# Side-chain swaps in a nanobody against a TusA family sulfurtransferase

The target is a sulfurtransferase TusA family protein from Sphingobium sp.

Target sequence: MTGVVPSSEDGTPVTVVDARGMRCPWPVLRAAKALREHQAVLIHTDDPRAEVELQALAQERAWAFTVRADGVFFVSRD

Starting nanobody, numbered sequentially along the chain: QVQLQESGGGLVQAGGSLRLSCAASGSTSSFFTMGWYRQAPGKQREFVAISIGTLLFYAGSVKGRFTISRDNAKNTVYLQMNSLEPEDTAVYYCNVDWDDLDYWGQGTQVTVSA

Predicted complex (target, then binder):
């Protein structure tokens, strides 16, 4: 089964971006591309640089950024 | 439809410099992602440098030697390559991303001799 989407805090559907096994720039690139089509994404990554890079992307775009767990990040366009 | 034209490749001695250019035509909008990849014979295509919005990313092997920049008025992305090494020999490809479509250039050869 594919397509299971973890709910956001208020039940809003969240697109999952699985970038585990990927290194710079792929976690950030895939998150950014997904955010063009979706208001919020949940990114899974095991690249230790990804948190800082995703936070920088969100800051540049004035998007919300939250650490949900080790290697799991939430980014939303509002 | 977006078309990409790379230029600036060639043969250079180790330690030398080259500046690659990639001009995009067929769109008046700025691209969200513009970047450079390379492929040496018998190897997989690898990331070199990419601009995602205003964020710049570099492969570890080129950090400090290569600089990506863009001129949005000309829809052109550049790669300044300094302190070239023979291991930089490859075909360099321009890539832009526009609205769910990846566009690739035809490639330009860079050859660095010892």
């Amino acid at each position: 089964m594919t397509g299971v989407v973890p709910s956001s805090e208020d039940g809003t559907p969240v697109t999952v971006v699985d970038a585990r096994g990927m290194r710079c720039p792929w976690p950030v690139l895939r998150a950014a591309k997904a955010l063009r089509e979706h208001q919020a994404v949940l990114i899974h990554t095991d690249d230790p640089r990804a948190e800082v890079e995703l936070q920088a992307l969100a800051q540049e775009r004035a998007w919300a950024f939250t650490v949900r767990a080790d290697g799991v990040f939430f980014v939303s366009r509002d | 439809q977006v078309q990409l034209q790379e230029s600036g490749g060639g043969l250079v001695q180790a330690g030398g410099s080259l500046r690659l250019s990639c001009a995009a035509s067929g769109s008046t909008s700025s691209f969200f992602t513009m970047g450079w990849y390379r492929q040496a014979p018998g190897k997989q295509r690898e990331f070199v440098a990419i601009s995602i919005g205003t964020l710049l990313f570099y492969a570890g092997s080129v950090k400090g030697r290569f600089t990506i920049s863009r001129d949005n008025a000309k829809n052109t992305v550049y790669l300044q390559m300094n302190s070239l090494e023979p291991e930089d020999t490859a075909v360099y490809y321009c890539n832009v991303d526009w609205d769910d479509l990846d566009y690739w250039g035809q490639g330009t050869q860079v050859t660095v001799s010892a």

Nothing here is measured in a laboratory: every structure and outcome is a computed prediction.

## CDR1 and the target's Ala32 and Arg61

The first candidate, F32L, replaces the binder's Phe32 in CDR1, which lies against target Ala32, Arg36 and Arg61. Predicted engagement of the target intensifies, and the swap is carried forward. Leu32 keeps Ala32 and Arg61, while binder Ile52 gains target Leu57 and binder Asp102 loses its salt bridge to target Lys33. A smaller side chain that is still hydrophobic may let the neighbouring loops settle closer.

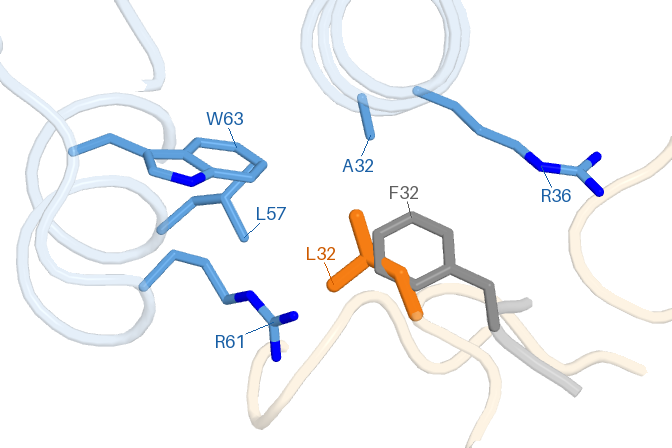
F32L, with the old side chain gray, the new one orange and target residues, including Ala32, Arg36 and Arg61, blue. The close-ups each come from a single predicted structure, whose polar contacts are dashed; the text goes by what most predictions agree on, which may be fewer bonds.

## The CDR2 and CDR3 contacts

The next candidate pairs F57V with D97E. In CDR2, Phe57 covers target Cys24, Pro25 and Glu53; in CDR3, Asp97 makes a backbone hydrogen bond with target Arg36. Compared with the best design so far, this binder shows a large loss of predicted affinity. It cannot be placed reliably on the target, and either swap could be responsible.

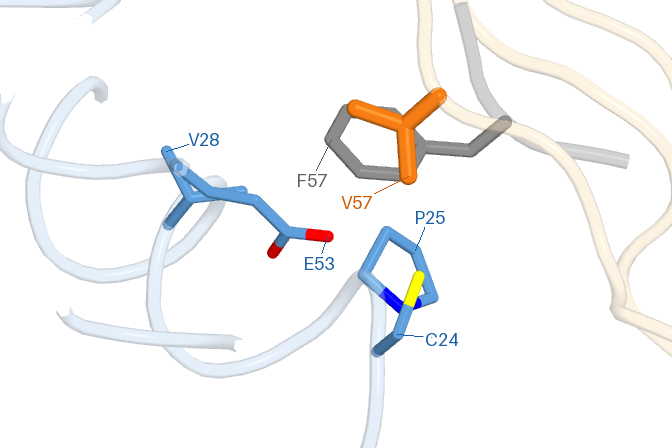
F57V beside target Cys24, Pro25, Val28 and Glu53.

D97Y alone puts an aromatic ring in place of the aspartate beside target Arg36. Under this swap, interaction is expected to be strongly disfavoured. No dependable complex emerges, so it is only an inference that, in this sequence, the loop needs aspartate near the target's basic residues.

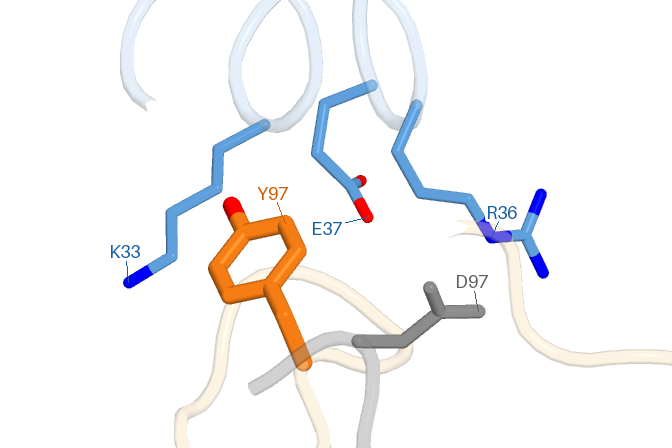
D97Y near target Lys33, Arg36 and Glu37.

I52F and F57K alter both Ile52, which rests on target Val28, Leu29 and Leu57, and the Phe57 ring over target Pro25. With both in place, predicted binding is far weaker than for the best design so far, and the binder's position is uncertain. Phenylalanine may crowd the first site, or lysine may cover the second poorly.

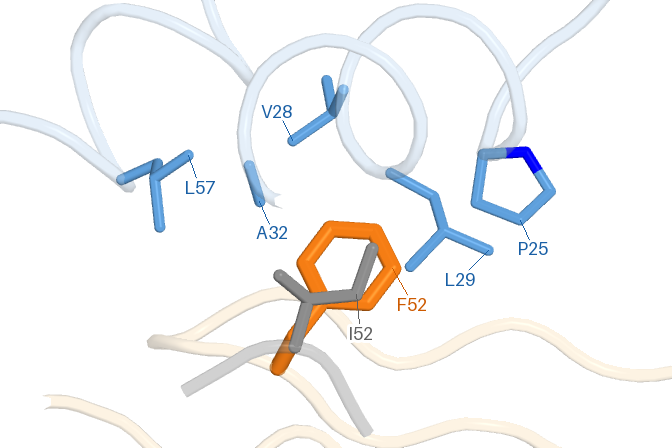
I52F among target Val28, Leu29, Ala32 and Leu57.

L55G and F57L trim the binder's Leu55, which touches target Leu57, and Phe57, which meets target Cys24, Pro25 and Glu53. The pair greatly weakens modelled binding and leaves no trustworthy arrangement of the chains. Both swaps remove nonpolar surface from CDR2, a plausible cause.

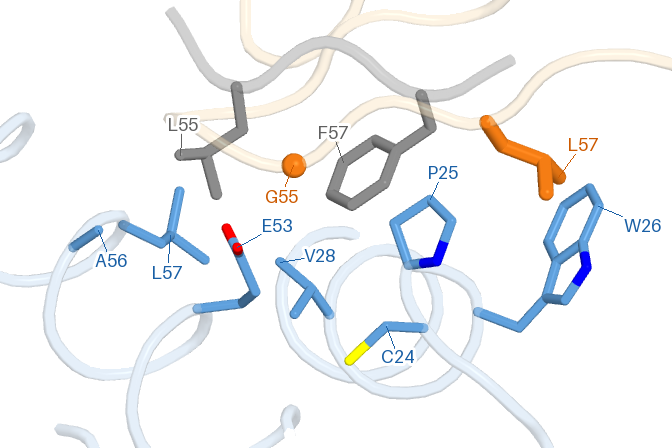
F57L and L55G facing target Cys24, Pro25, Glu53 and Leu57.

G53T adds a side chain where binder Gly53 grazes target Glu60, and D99H replaces an aspartate salt-bridged to target Lys33. Carrying both, the binder is impaired in predicted binding. Thr53 reaches target Arg61 as binder Leu32 loses it, and His99 only brushes target Arg36. The lost charge pair or the rearrangement around Arg61 could explain the decline.

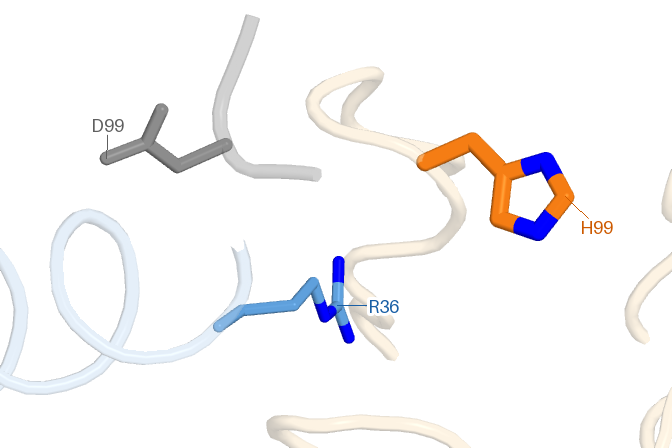
D99H near target Arg36, with the old binder laid onto the new pose.

## CDR1, CDR2 and the target's helices

L32H exchanges the binder leucine that sits against target Ala32 and Arg61. Computed engagement wanes, with no well-defined complex to inspect. Histidine is more polar than leucine or phenylalanine and may be less suited to lying against alanine and the aliphatic stem of arginine.

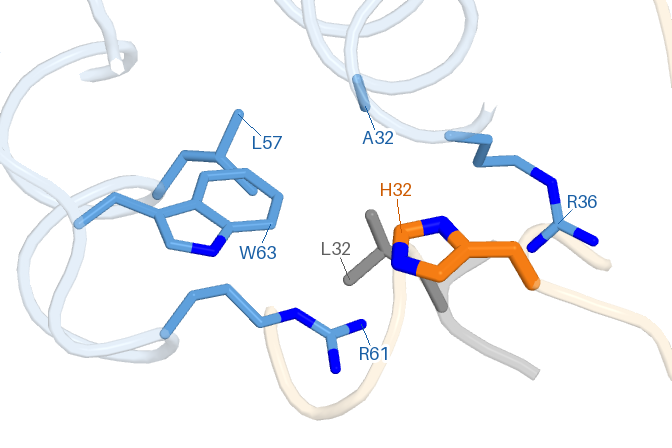
L32H beside target Ala32, Arg36 and Arg61.

T33I and T54K replace two binder threonines: Thr33 touches target Leu29, and Thr54 hydrogen-bonds to target Glu60 through both backbone and side chain. Relative to the best design so far, the candidate gains predicted affinity, and both swaps join F32L. Ile33 spans target Leu29, Ala32 and Lys33, while Lys54 retains the backbone bond but forms no salt bridge. The broader nonpolar contact of Ile33 is a likely contributor, although neither swap is tested alone.

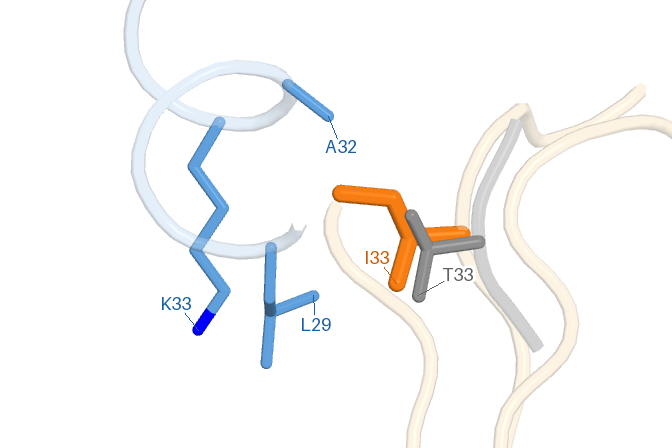
T33I against target Leu29, Ala32 and Lys33.

L55M and L101D change binder Leu55, lying on target Leu57, and binder Leu101, at the fringe of target Arg36. Interaction is predicted to be disfavoured in this variant. Met55 spreads over target Glu53, Ala56 and Leu57, but binder Ile52 loses Leu57 and Asp101 finds no stable partner. That loss, or the extra charge in an already acidic CDR3, may outweigh methionine's wider reach.

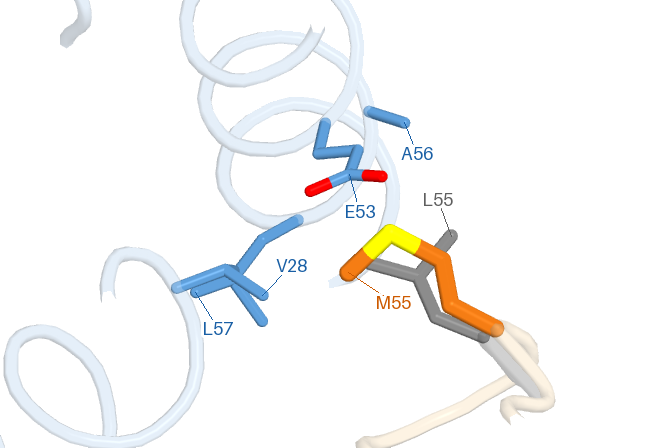
L55M beside target Glu53, Ala56 and Leu57.

## The nonpolar patch and its charged border

F57V returns, now with D97N. At this stage binder Phe57 covers target Cys24, Pro25, Val28 and Glu53, and binder Asp97 forms salt bridges with target Lys33 and Arg36. With these swaps, computed binding is much weaker than for the best design so far, and the docking is unresolved. Valine lacks the ring's breadth and asparagine the charge, so either could be costly.

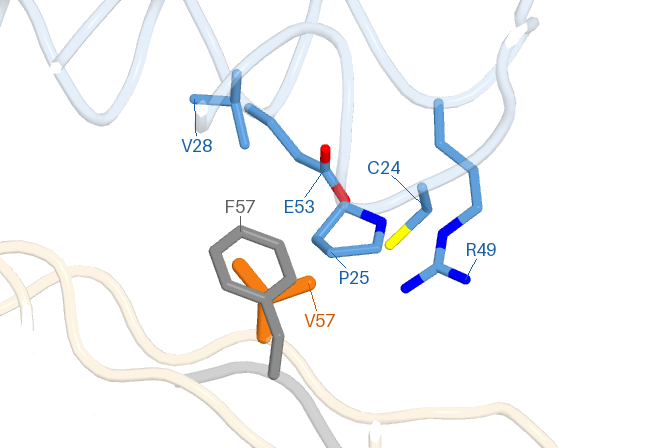
F57V facing target Cys24, Pro25, Val28 and Glu53.

I52P and D102G replace the isoleucine lodged among target Val28, Leu29 and Leu57 and an aspartate that now pairs with target Lys33. Together they sharply weaken predicted binding, and no credible binding mode is found. Proline may distort CDR2, while glycine removes a charge and may loosen CDR3.

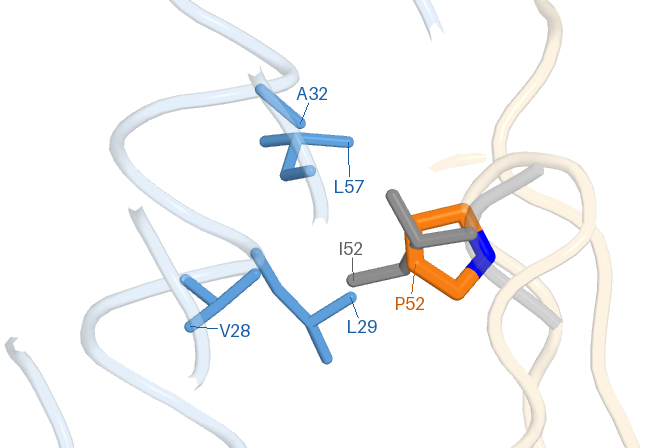
I52P among target Val28, Leu29, Ala32 and Leu57.

G53R and D100R put arginines at binder Gly53, just within reach of target Glu60, and binder Asp100, which abuts the similarly charged target Glu37. Carrying them, the binder is severely impaired in modelled binding. The charges look complementary, but without a reliable placement the contacts offer no explanation. Both candidates that replace Gly53 fare worse, so this turn may prefer glycine, though neither isolates the change.

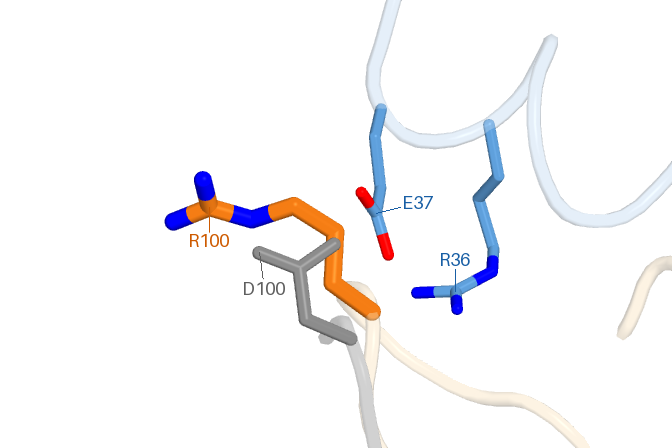
D100R near target Arg36 and Glu37, with the variant laid onto the earlier design's pose.

## Along the target helix from Leu29 to Glu37

I33N puts an amide where the binder's isoleucine spans target Leu29, Ala32 and Lys33. Predicted engagement falls steeply. Asn33 keeps only Leu29, and binder Asp97 loses its salt bridge to target Arg36. A polar side chain seems unable to replace the nonpolar cover on this helix face.

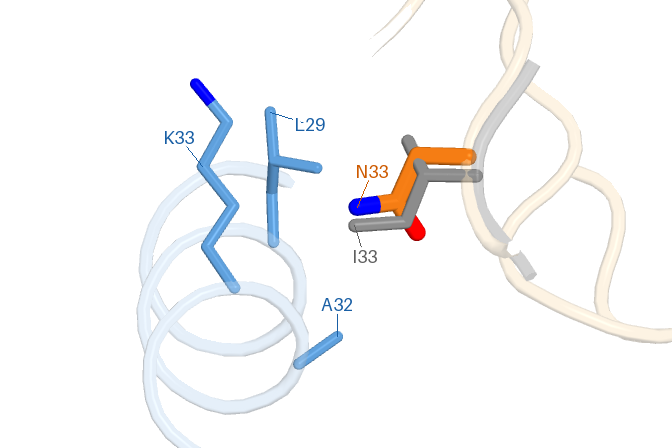
I33N against target Leu29, Ala32 and Lys33.

S29G and D97Y alter binder Ser29, which has no lasting target contact, and Asp97, the salt-bridge partner of target Lys33 and Arg36. Interaction is expected to be favoured under this pair, and both swaps are kept. Tyr97 lies along Lys33 and Arg36, binder Asp100 gains a backbone hydrogen bond to target Glu37, and Gly29 still has no regular partner.

An aromatic ring can rest well on long basic side chains, yet D97Y earlier caused a large predicted loss. The two candidates differ by S29G, T33I and T54K, so tyrosine's value apparently depends on one or more of these.

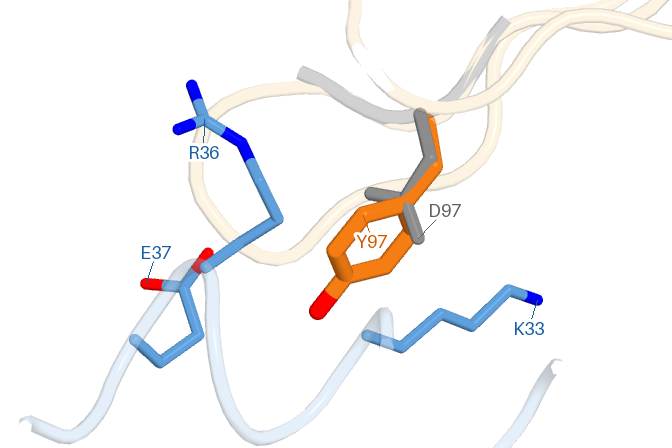
D97Y alongside target Lys33, Arg36 and Glu37.

I33L moves the branch point of the side chain touching target Leu29, Ala32 and Lys33. Against the best design so far, the candidate shows a large drop in computed affinity. Leu33 retains Ala32 and Lys33 but gives up Leu29. Since threonine and asparagine reach only Leu29, isoleucine's advantage probably lies in a shape that bridges the whole stretch.

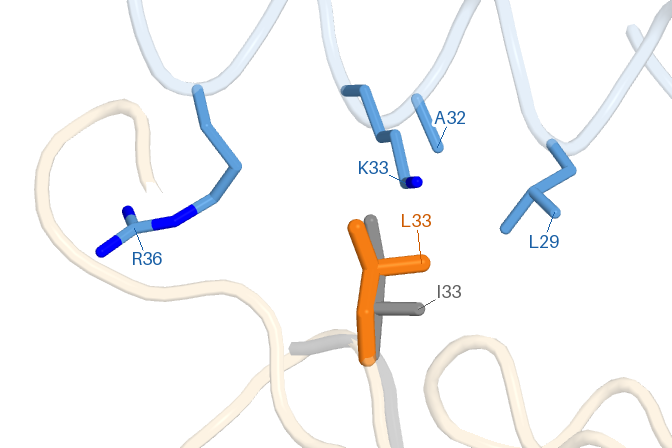
I33L beside target Leu29, Ala32, Lys33 and Arg36.

## Along the target helix from Glu53 to Glu60

K54Y replaces the binder lysine that leans on target Glu60 and makes a backbone hydrogen bond to it. With tyrosine in place, predicted binding is weaker. Both interactions survive, and binder Trp98 gains target Arg36, so the contacts do not explain the result. A general attraction between lysine and this acidic helix may be lost.

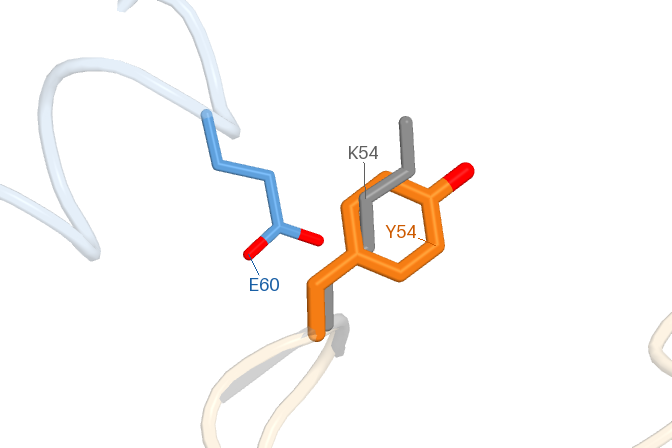
K54Y next to target Glu60.

K54T and L55F restore the threonine beside target Glu60 and enlarge the leucine on target Leu57. The combination greatly weakens computed binding, leaving the binder's orientation in doubt. Earlier designs dock with Thr54, which casts suspicion on the rigid ring at position 55, but the effects are not separated.

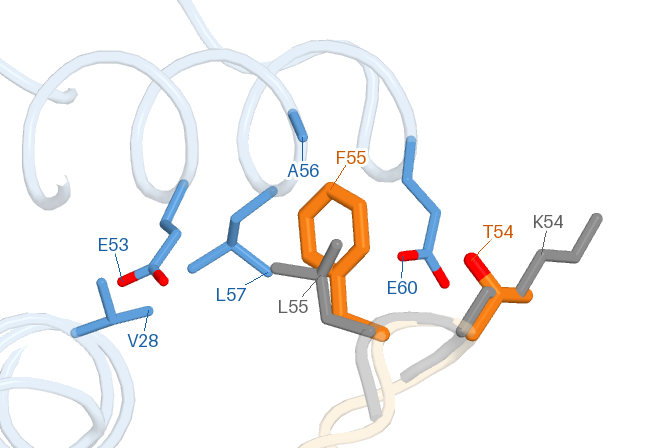
L55F and K54T near target Glu53, Ala56, Leu57 and Glu60, with the variant laid onto the earlier design's pose.

L55R and D99R place arginines at binder Leu55, which contacts target Leu57, and binder Asp99, now close to the like charge of target Glu37. Carrying both, the binder is improved in predicted binding, and the swaps are retained. Arg55 lies across target Ala56 and Leu57 and forms a salt bridge with target Glu53. Arg99 merely skims Glu37, to which binder Tyr97 now hydrogen-bonds. The new charge pair and relief of repulsion near Glu37 may both contribute.

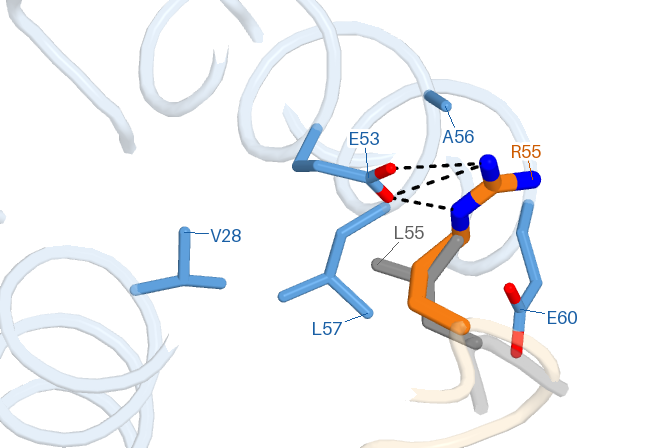
L55R beside target Glu53, Ala56 and Leu57.

## The interface as a whole

The best design overall carries S29G, F32L, T33I, T54K, L55R, D97Y and D99R. It is predicted to bind far better than the starting nanobody, and its interface is modelled with confidence.

Final sequence: QVQLQESGGGLVQAGGSLRLSCAASGSTGSFLIMGWYRQAPGKQREFVAISIGKRLFYAGSVKGRFTISRDNAKNTVYLQMNSLEPEDTAVYYCNVYWRDLDYWGQGTQVTVSA

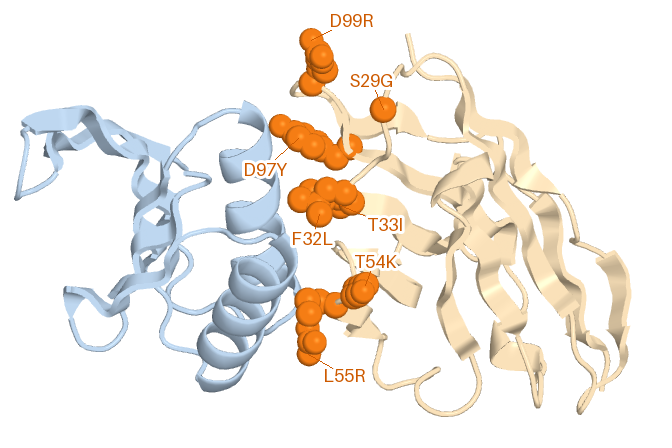
The whole final complex, with the target pale blue, the binder pale orange and side chains that differ from the start as orange spheres.

The predictions favour a binder that covers the target's nonpolar patch, around Pro25, Val28, Leu29, Ala32 and Leu57, with closely fitting hydrophobic side chains. The clearest preferences are isoleucine at binder position 33 and leucine at 32. Binder Ile52 and Phe57, supported by Phe47 and Ile50, also appear worth keeping, although they are only ever replaced in paired swaps.

Around this patch, the favoured design meets the target's acids with Lys54 at Glu60 and Arg55 at Glu53. In CDR3, Tyr97 lies along target Lys33, Arg36 and Glu37, provided the surrounding sequence suits it, while Asp100 makes a backbone hydrogen bond to Glu37 and Asp102 pairs with Lys33.

The predictions argue against polar residues at binder positions 32 and 33, leucine at 33 and tyrosine at 54. More tentatively, they discourage replacing Gly53, removing the ring at 57, putting proline or phenylalanine at 52 or glycine or phenylalanine at 55, and adding arginine merely because a target acid lies nearby.